# Nanobody edits against a TetR-family regulator from Mycobacteriales

Target, a TetR-family transcriptional regulator: MSTARRTRKSAEQRRDELLRCAVRVSVTDGLAAITLRRVATDLGVTPGLVSHYFSTAEQLVAGTFTSAAESDLERLLDRAESARPGAATVALIDAVLDDEARQGSALWLDAWSLGRWNAPLRAELTRLDAEWKRRVAELVAADAQAGTVRITDDAVSTATRLMTMLDGLSVQVVTRAASQADVRSIAHSYAQLELGL

Starting nanobody (VHH): QVQLVESGGGLVQVGGSLRLSCVVSGSVSSGLLMGWYRQAPGKRREMVADIDIFDFPSYAGSVKGRFTISRDNAKKTSYLQMNNVKPEDTGVYYCRLRSRSSYWGQGTQVTVSS

Structure prediction before any mutation:
């Protein structure tokens, strides 16, 4: 038996390459622009190679969103967790509204719109939103235990209200309905009331 | 087991250049975020730069325009190119891999001398 020496990309490496390409398409033209053919063309591979890893455009869109959103959320959490002890929640609010987060905000806006009709994407939106709120609730709880914020009910409810407010403000920045300075001012005023600052 | 190994630290003159490398080994398929942090004596560890798996970088204000982060996903390696270094860049530089969990290297010393 003759087996060529294995110098090929692993299945993991190939899948990551497809997703990286799809993320580039999303950044340039939005999530809706992602198709199996577009990714195949941009990478110079066959559509069959792409369909081996993602059987439908809907699944490729959902996978692309999940990968990019997980990366974006971890960067935001890193900023929050790198703040001074007890200041994580405020640092998160600032990070979400920072210029470096705008690409992530645009990704989520596209996903909310498409998730109305793309069931695999909607499932990932639901899962990641729940995970994101849980992670933010952990930051709120830690800051409350440290005595730097004061909450009126529980950390999960507080996190839900904060993230809902930030989602709305992020849409206004992405759509240029409000300036970044204005939304930062609104977020800080809201946070003062919500967190007893 | 996930291990991060930094290399490329050392002595560099003010205004000079140095390139740090960090190789990730172990079972984590790819880090969502690879970054460089630094710690000067008596100070908190601070973020210097990070880069996600899609090659979107971010920088601390104090190094923006002078430092460049990059990654090679195939080699599981992150690079920090330090140009026009200043005395305040002196410290121990740590590589970080972040996904759900966070992993740190042992650190490599960078000393900027005049």
């Amino acid at each position: 038996m003759s087996t060529a020496r294995r110098t090929r990309k692993s299945a993991e490496q190939r899948r990551d390459e497809l997703l990286r390409c799809a993320v580039r398409v999303s950044v340039t033209d939005g999530l809706a622009a992602i198709t199996l053919r577009r990714v195949a063309t941009d990478l110079g591979v066959t559509p069959g190679l792409v369909s081996h890893y993602f059987s439908t455009a809907e699944q490729l869109v959902a996978g692309t969103f999940t990968s990019a959103a997980e990366s974006d959320l971890e960067r935001l959490l890193d900023r929050a967790e790198s703040a001074r002890p007890g200041a994580a929640t405020v640092a998160l609010i600032d990070a979400v509204l920072d210029d470096e987060a705008r690409q992530g905000s645009a990704l989520w806006l596209d996903a909310w719109s498409l998730g109305r009709w793309n069931a695999p994407l909607r499932a990932e939106l639901t899962r990641l939103d729940a995970e994101w709120k849980r992670r933010v609730a952990e930051l709120v709880a830690a800051d409350a235990q440290a005595g730097t914020v004061r909450i009126t009910d529980d950390a999960v409810s507080t996190a839900t209200r904060l993230m809902t407010m930030l989602d709305g403000l992020s849409v206004q920045v992405v759509t240029r309905a409000a300036s970044q300075a204005d939304v930062r001012s609104i977020a800080h005023s809201y946070a003062q009331l919500e967190l007893g600052l | 087991q996930v291990q991060l190994v930094e290399s490329g630290g050392g002595l560099v003159q003010v205004g000079g250049s140095l390139r740090l490398s960090c190789v990730v080994s172990g079972s984590v398929s790819s880090g969502l975020l690879m970054g460089w942090y630094r710690q000067a004596p008596g100070k908190r560890r601070e973020m210097v730069a990070d880069i996600d798996i899609f090659d979107f970088p971010s920088y601390a204000g104090s190094v923006k325009g002078r430092f460049t982060i990059s990654r090679d996903n195939a080699k599981k390696t992150s690079y920090l190119q330090m140009n026009n270094v200043k005395p305040e860049d002196t410290g121990v530089y740590y590589c970080r891999l972040r996904s759900r969990s966070s992993y740190w290297g042992q650190g490599t010393q960078v000393t900027v001398s005049s």

The site lay mainly on the target's helices. A nonpolar patch around target Val23, Val27 and Ala68 was bordered by Arg20 and Ser71. Beyond it ran a strip of mixed charge, with basic Arg75 and Arg79 among acidic Glu74, Asp78 and Glu81. The starting nanobody covered the patch and the nearby arginines with CDR2, reached the acidic residues with CDR3, and added contacts from CDR1 and the framework.

Every structure and binding effect described here was computed, and none was measured. Numbering is sequential along each chain and follows no antibody scheme. Below, residues belong to the nanobody unless marked as the target's. Each mutant was made from, and compared with, the best design so far, called the template.

## 1. D50K/S58N

The CDR2 mutant D50K/S58N was predicted to bind far worse than the starting design. Asp50 had formed salt bridges with target Arg75 and Arg79, despite lying near target Asp78. Lys50 paired with that aspartate instead, probably at the cost of placing a positive charge beside the arginines. Asn58 kept the hydrogen bond from Ser58 to target Glu100 but lost the one to target Arg79. Framework Arg44 also lost its hydrogen bonds to the target backbone. Neither edit was kept.

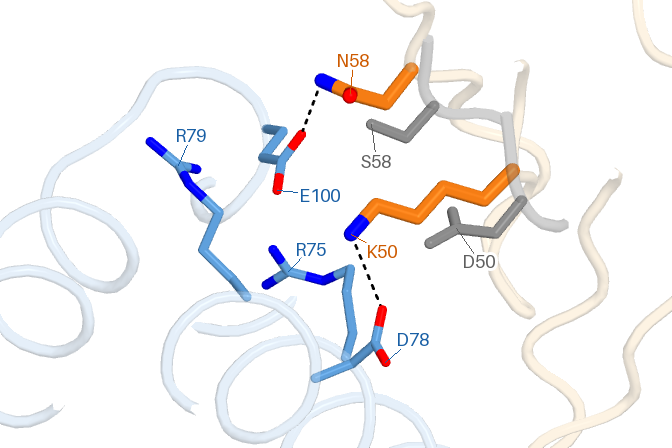
D50K/S58N, with old side chains in gray, new ones in orange, and target Arg75, Asp78, Arg79 and Glu100 in blue. The close-ups each come from a single predicted structure, whose polar contacts are dashed; the description keeps to bonds found in a majority of the models.

## 2. L33T/R100N

L33T/R100N was expected to be a much weaker binder and was dropped. In CDR1, Leu33 had rested against target Arg75, while Arg100 in CDR3 had formed a salt bridge with target Glu131. The mutant could not be placed reliably on the target, so its contacts were unknown. A short, polar threonine may cover the arginine's hydrocarbon stem poorly, but the effects of the two edits could not be separated.

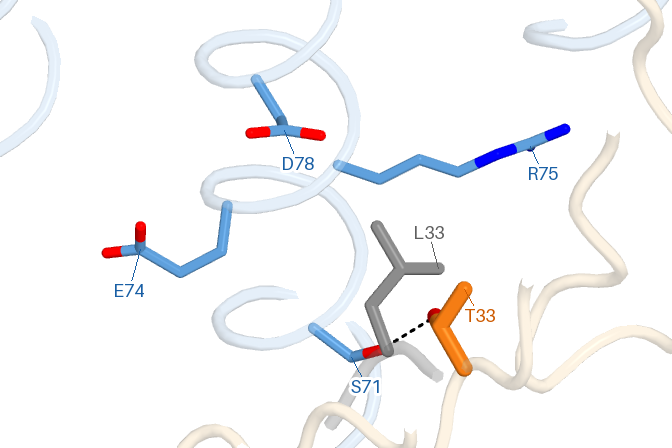
L33T beside target Ser71, Glu74, Arg75 and Asp78.

## 3. S29K/F54D

With S29K/F54D, the nanobody was predicted to bind far worse. Ser29 in CDR1 had only grazed target Glu12, whereas Phe54 in CDR2 had nestled among target Arg20, Val23, Ser67, Ala68 and Ser71. No dependable model of the mutant complex emerged. Replacing an aromatic ring with a small, charged group on a largely nonpolar surface seemed the likelier cause, although it was not tested alone. The template stayed unchanged.

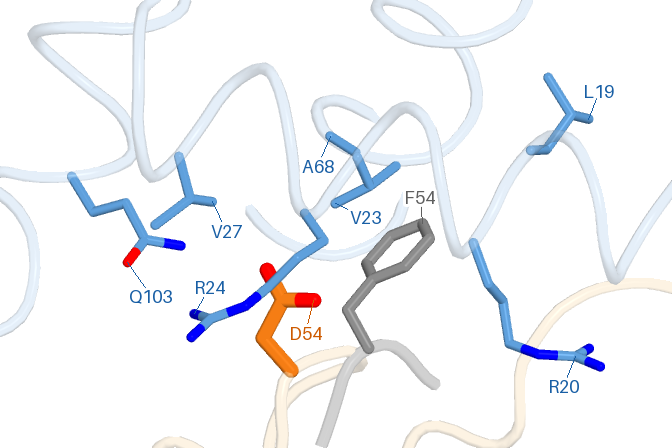
F54D among target residues including Leu19, Arg20, Val23, Val27 and Ala68.

## 4. S29Y/S30K

The CDR1 mutant S29Y/S30K was expected to be a stronger binder, and it became the template. Ser29 and Ser30 had lightly brushed target Glu12 and Asp16, respectively, and neither Tyr29 nor Lys30 held a steady contact. Elsewhere, Lys64 gained a salt bridge with target Glu100. An added positive charge may suit the acidic surroundings of CDR1, but direct contacts at the edited positions did not explain the gain.

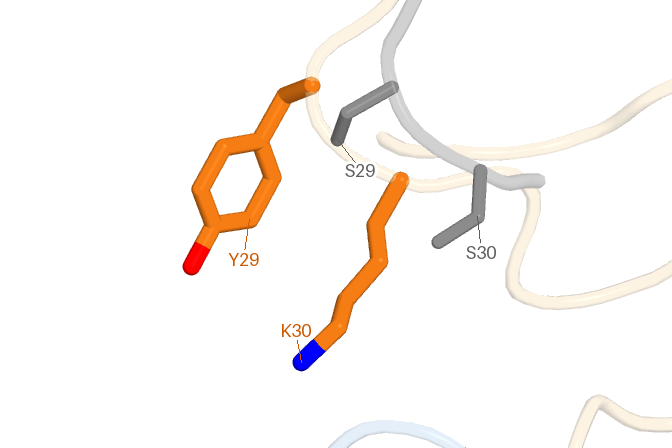
S29Y/S30K, with the earlier binder laid onto the mutant's pose and no target residue near enough to draw.

## 5. D52N/S58G

D52N/S58G, in CDR2, was predicted to bind about as well as the template and was not carried forward. Asn52 preserved the hydrogen bond that Asp52 made to target Ser71 in this template. Gly58 lacked the hydroxyl of Ser58 and lost the hydrogen bonds to target Arg79 and Glu100, and the Lys64 salt bridge also disappeared. Unless opposing effects cancelled, neither the charge at position 52 nor the hydroxyl at 58 mattered much.

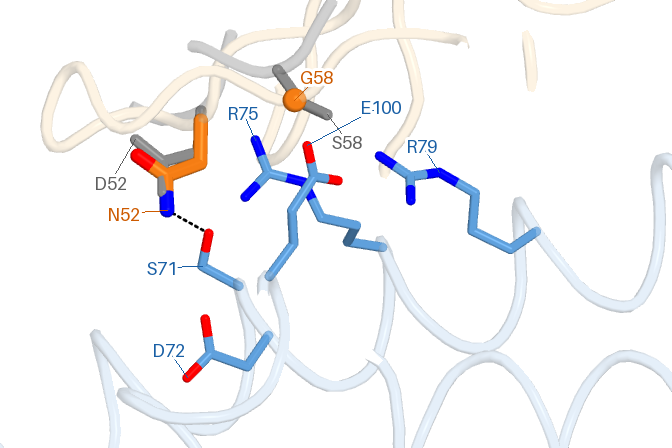
D52N/S58G with target Ser71, Asp72, Arg75, Arg79 and Glu100.

## 6. D52E/S99I

A much weaker binder was expected from D52E/S99I, so the template stood. Glu52 still hydrogen-bonded to target Ser71. In CDR3, Ser99 had made only glancing contact with target Glu74, and Ile99 found no lasting partner. These small changes did not account for so large a loss. The longer acid may have fitted poorly, or the branched isoleucine may have disturbed its loop.

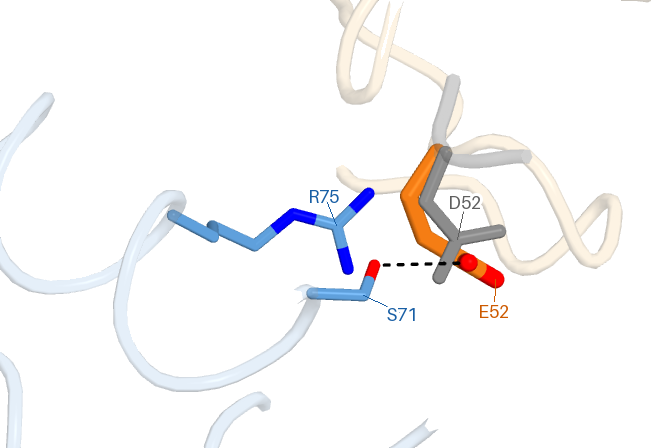
D52E next to target Ser71 and Arg75.

## 7. L33F/F54P

L33F/F54P was predicted to bind far worse and was discarded. Leu33 had lain against target Arg75 and Asp78, and Phe54 had covered the patch around target Val23 and Ala68. The mutant's position on the target was too uncertain for contacts to be assigned. Proline removes the aromatic surface and restricts the backbone, while phenylalanine adds bulk at position 33. Either could have spoiled the fit.

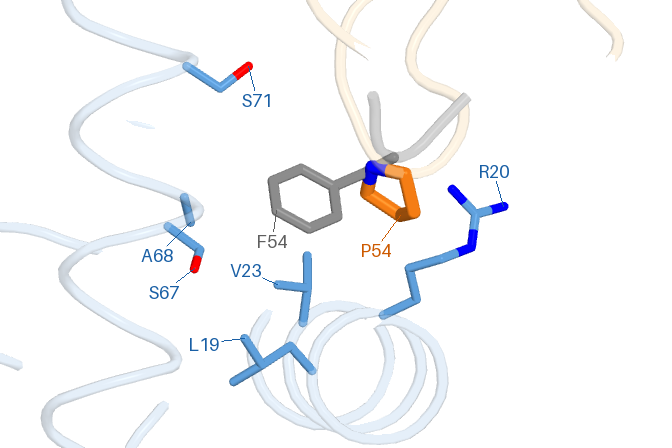
F54P laid onto the earlier design's pose, with target Leu19, Arg20, Val23, Ser67, Ala68 and Ser71.

## 8. F56W/P57D

The CDR2 edits F56W/P57D gave a mutant expected to be a weaker binder. Trp56 retained the backbone hydrogen bond to target Arg75, but its ring lay against target Gln103, whereas Phe56 had covered target Val23 and Val27. Pro57 had scarcely reached target Arg75, and Asp57 held no contact. Lys30 gained a salt bridge with target Glu70, while Lys64 lost its own. Poorer nonpolar packing or the loss of proline's rigidity could explain the decline. Both edits were set aside.

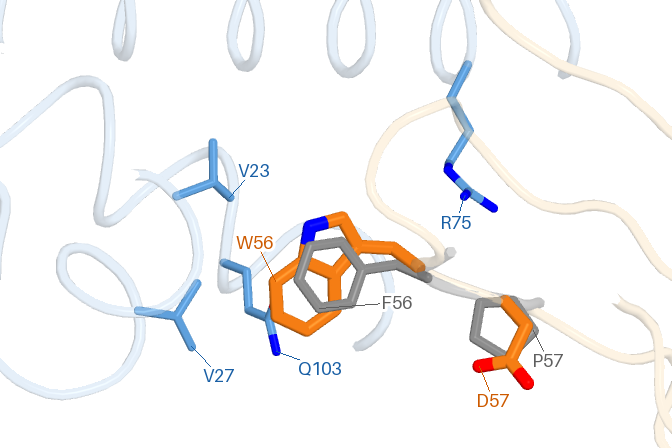
F56W/P57D near target Val23, Val27, Arg75 and Gln103.

## 9. D50A/F54Y

D50A/F54Y was predicted to bind much worse, leaving the template in place. Ala50 gave up the salt bridge to target Arg75. Tyr54 still touched target Val23 and Ala68, but no longer target Arg20, Ser67 or Ser71. Hydrogen bonds from the Phe56 backbone to target Arg75 and from Ser58 to target Arg79 vanished too. The missing charge, the added hydroxyl or both appeared to loosen CDR2 as a whole.

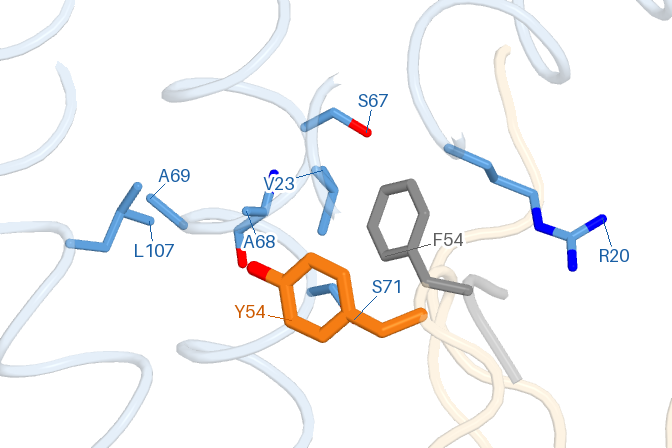
F54Y among target residues including Arg20, Val23, Ser67, Ala68 and Ser71.

## 10. L33F/P57R

The L33F/P57R mutant was expected to be a far weaker binder and was not kept. Phe33 touched target Arg75 and Asp78, as leucine had, and also reached target Glu74. Arg57 made no stable contact. Meanwhile, target Arg20 lost both its hydrogen bond to the Ile53 backbone and its salt bridge with Asp55. The larger ring or the removal of proline may have shifted CDR2, outweighing any benefit from the added packing.

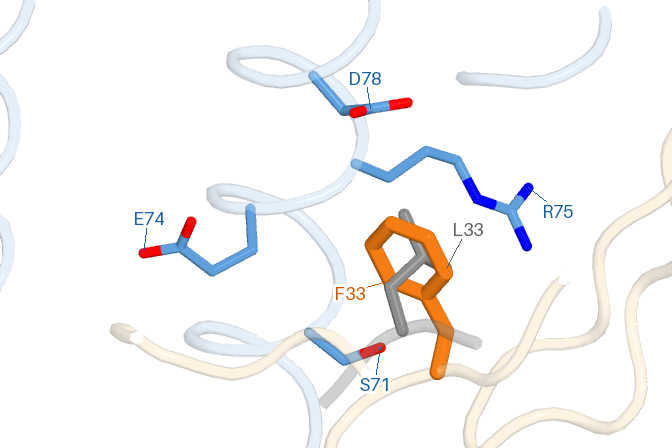
L33F with target Ser71, Glu74, Arg75 and Asp78.

## 11. L33I/D50E

L33I/D50E was predicted to bind far worse, and the template was retained. Leu33 and Asp50 had both engaged target Arg75, one by packing and the other by charge. The modelling found no trustworthy arrangement for the mutant. Both edits preserved chemical character, so the result suggested that side-chain shape or length mattered at one or both positions.

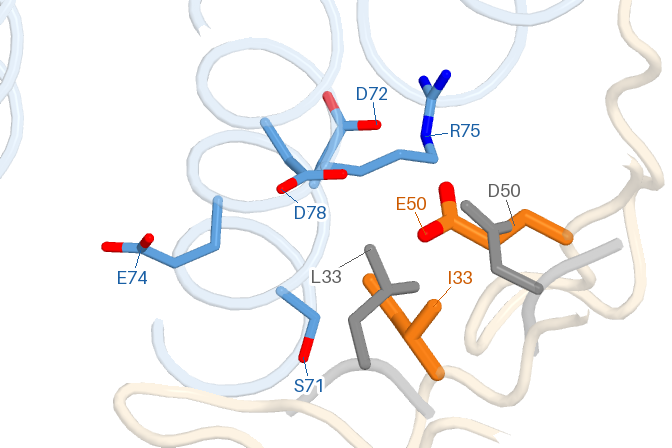
L33I/D50E beside target Ser71, Asp72, Glu74, Arg75 and Asp78.

## 12. D52N/I53Q

With D52N/I53Q, the nanobody was predicted to bind better, and both edits entered the template. Gln53 kept the backbone hydrogen bond that Ile53 had made to target Arg20 and added a hydrogen bond to target Ser71. Asn52 gave up the bond from Asp52 to that serine and only skimmed the surface, and the Lys64 salt bridge was lost. D52N had earlier been part of a neutral pair, which pointed toward glutamine's long, polar side chain as the useful change without proving it.

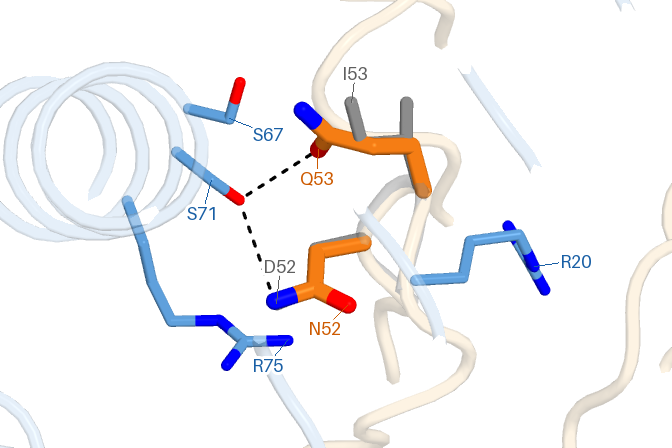
D52N/I53Q with target Arg20, Ser67, Ser71 and Arg75.

## 13. K30L/R100N

K30L/R100N was expected to be a weaker binder and was not adopted. In this template, Lys30 formed a salt bridge with target Glu12. Arg100 paired with target Glu131, though close to the like charges of target Arg134 and Arg135. Neither Leu30 nor Asn100 kept a steady contact, and a new hydrogen bond from Arg98 to the backbone of target Glu74 apparently did not compensate. The cost could have come from either edit.

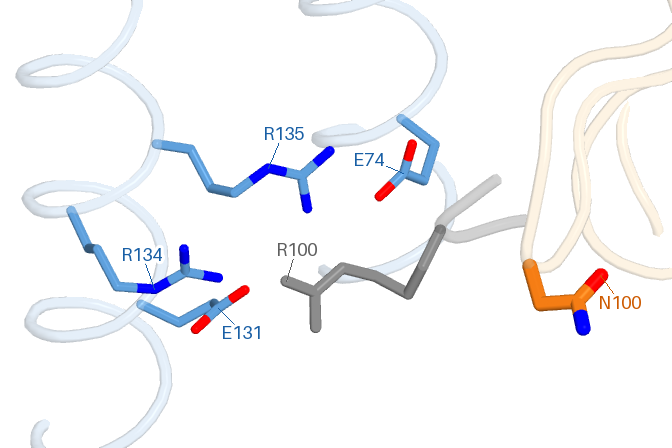
R100N near target Glu74, Glu131, Arg134 and Arg135.

## 14. R98M/R100K

The CDR3 mutant R98M/R100K was predicted to bind far worse. Arg98 had formed salt bridges with target Glu74, Asp78 and Glu81 while lying along target Leu77. Met98 still lay against target Glu74 and Asp78 but had no charge to offer them. Lys100 did not maintain the link to target Glu131, and the contacts of Arg44 shifted. Leaving the acidic cluster without Arg98 was the most plausible cause, though that edit was not isolated. Neither edit was kept.

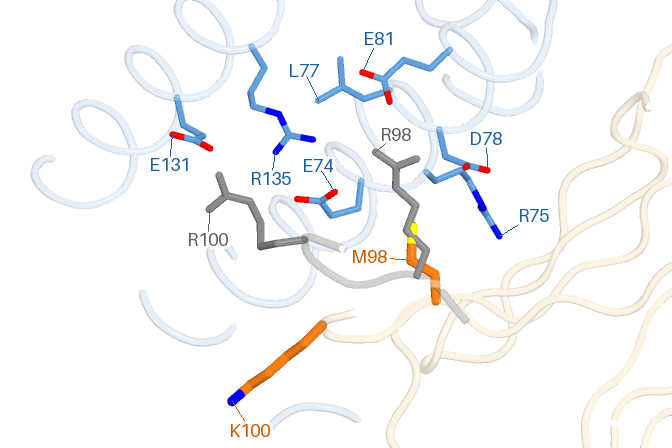
R98M/R100K with target Glu74, Arg75, Leu77, Asp78, Glu81, Glu131 and Arg135.

## 15. R100G/S101G

R100G/S101G was expected to be a stronger binder and became the template. Gly100 lost the salt bridge to target Glu131 but also removed a positive charge from beside target Arg134 and Arg135. Position 101 had no steady contact before or after. Elsewhere, Lys30 paired with target Glu70, Tyr37 settled against target Ser82, and Asn52 against target Ser71. Relief of repulsion may have helped, but asparagine had also removed that charge in two mutants that fared worse. Their partner edits may have masked a benefit, or the flexible glycines may have allowed a closer fit here.

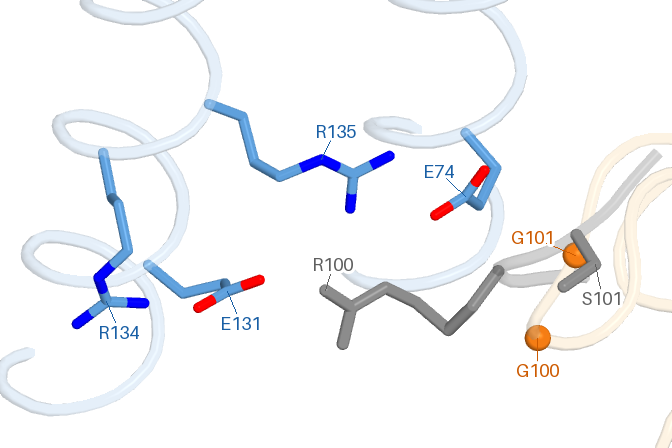
R100G/S101G beside target Glu74, Glu131, Arg134 and Arg135.

## The final design

The best design combined S29Y/S30K, D52N/I53Q and R100G/S101G. It was predicted to bind far better than the starting nanobody, and its interface was modelled with confidence.

Final sequence: QVQLVESGGGLVQVGGSLRLSCVVSGSVYKGLLMGWYRQAPGKRREMVADINQFDFPSYAGSVKGRFTISRDNAKKTSYLQMNNVKPEDTGVYYCRLRSGGSYWGQGTQVTVSS

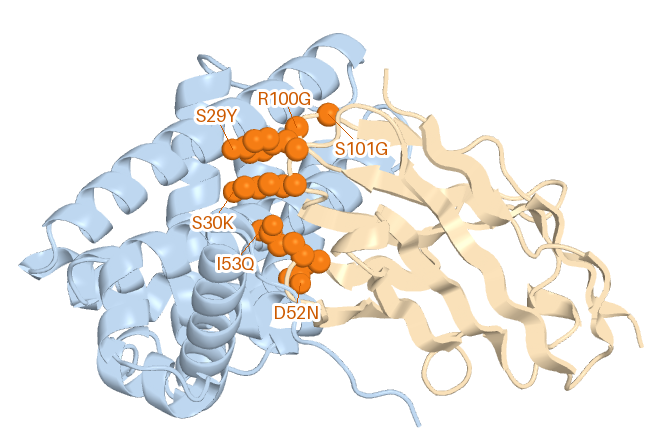
The whole final complex, with the target in pale blue, the binder in pale orange and side chains that differ from the start as orange spheres.

## What this target wants from a binder

Because every mutant carried paired edits, preferences at single positions remained inferences. On the patch around target Val23, the predictions favored phenylalanine at binder positions 54 and 56. They favored polar partners at its rim, with Asp55 facing target Arg20 and Gln53 hydrogen-bonding to target Ser71 and the backbone of target Ser67.

Along the charged strip, the favored design matched both charge and shape. Asp50 paired with target Arg75 and Arg79, with Leu33 packed alongside. Arg98 met target Glu74, Asp78 and Glu81, supported at the aspartate by the unedited Arg96 and Tyr37. Around this core, the predictions favored Tyr29 with Lys30, Asn52 with Gln53, and glycines at 100 and 101.

The changes to avoid, according to the predictions, were replacing either phenylalanine, removing or reversing the charge of Asp50, and neutralizing Arg98. Mutants that replaced Leu33 or Pro57, or lengthened the acid at 50 or 52, were also predicted to bind worse. Even chemically similar replacements in the core appeared only in mutants expected to be weaker binders.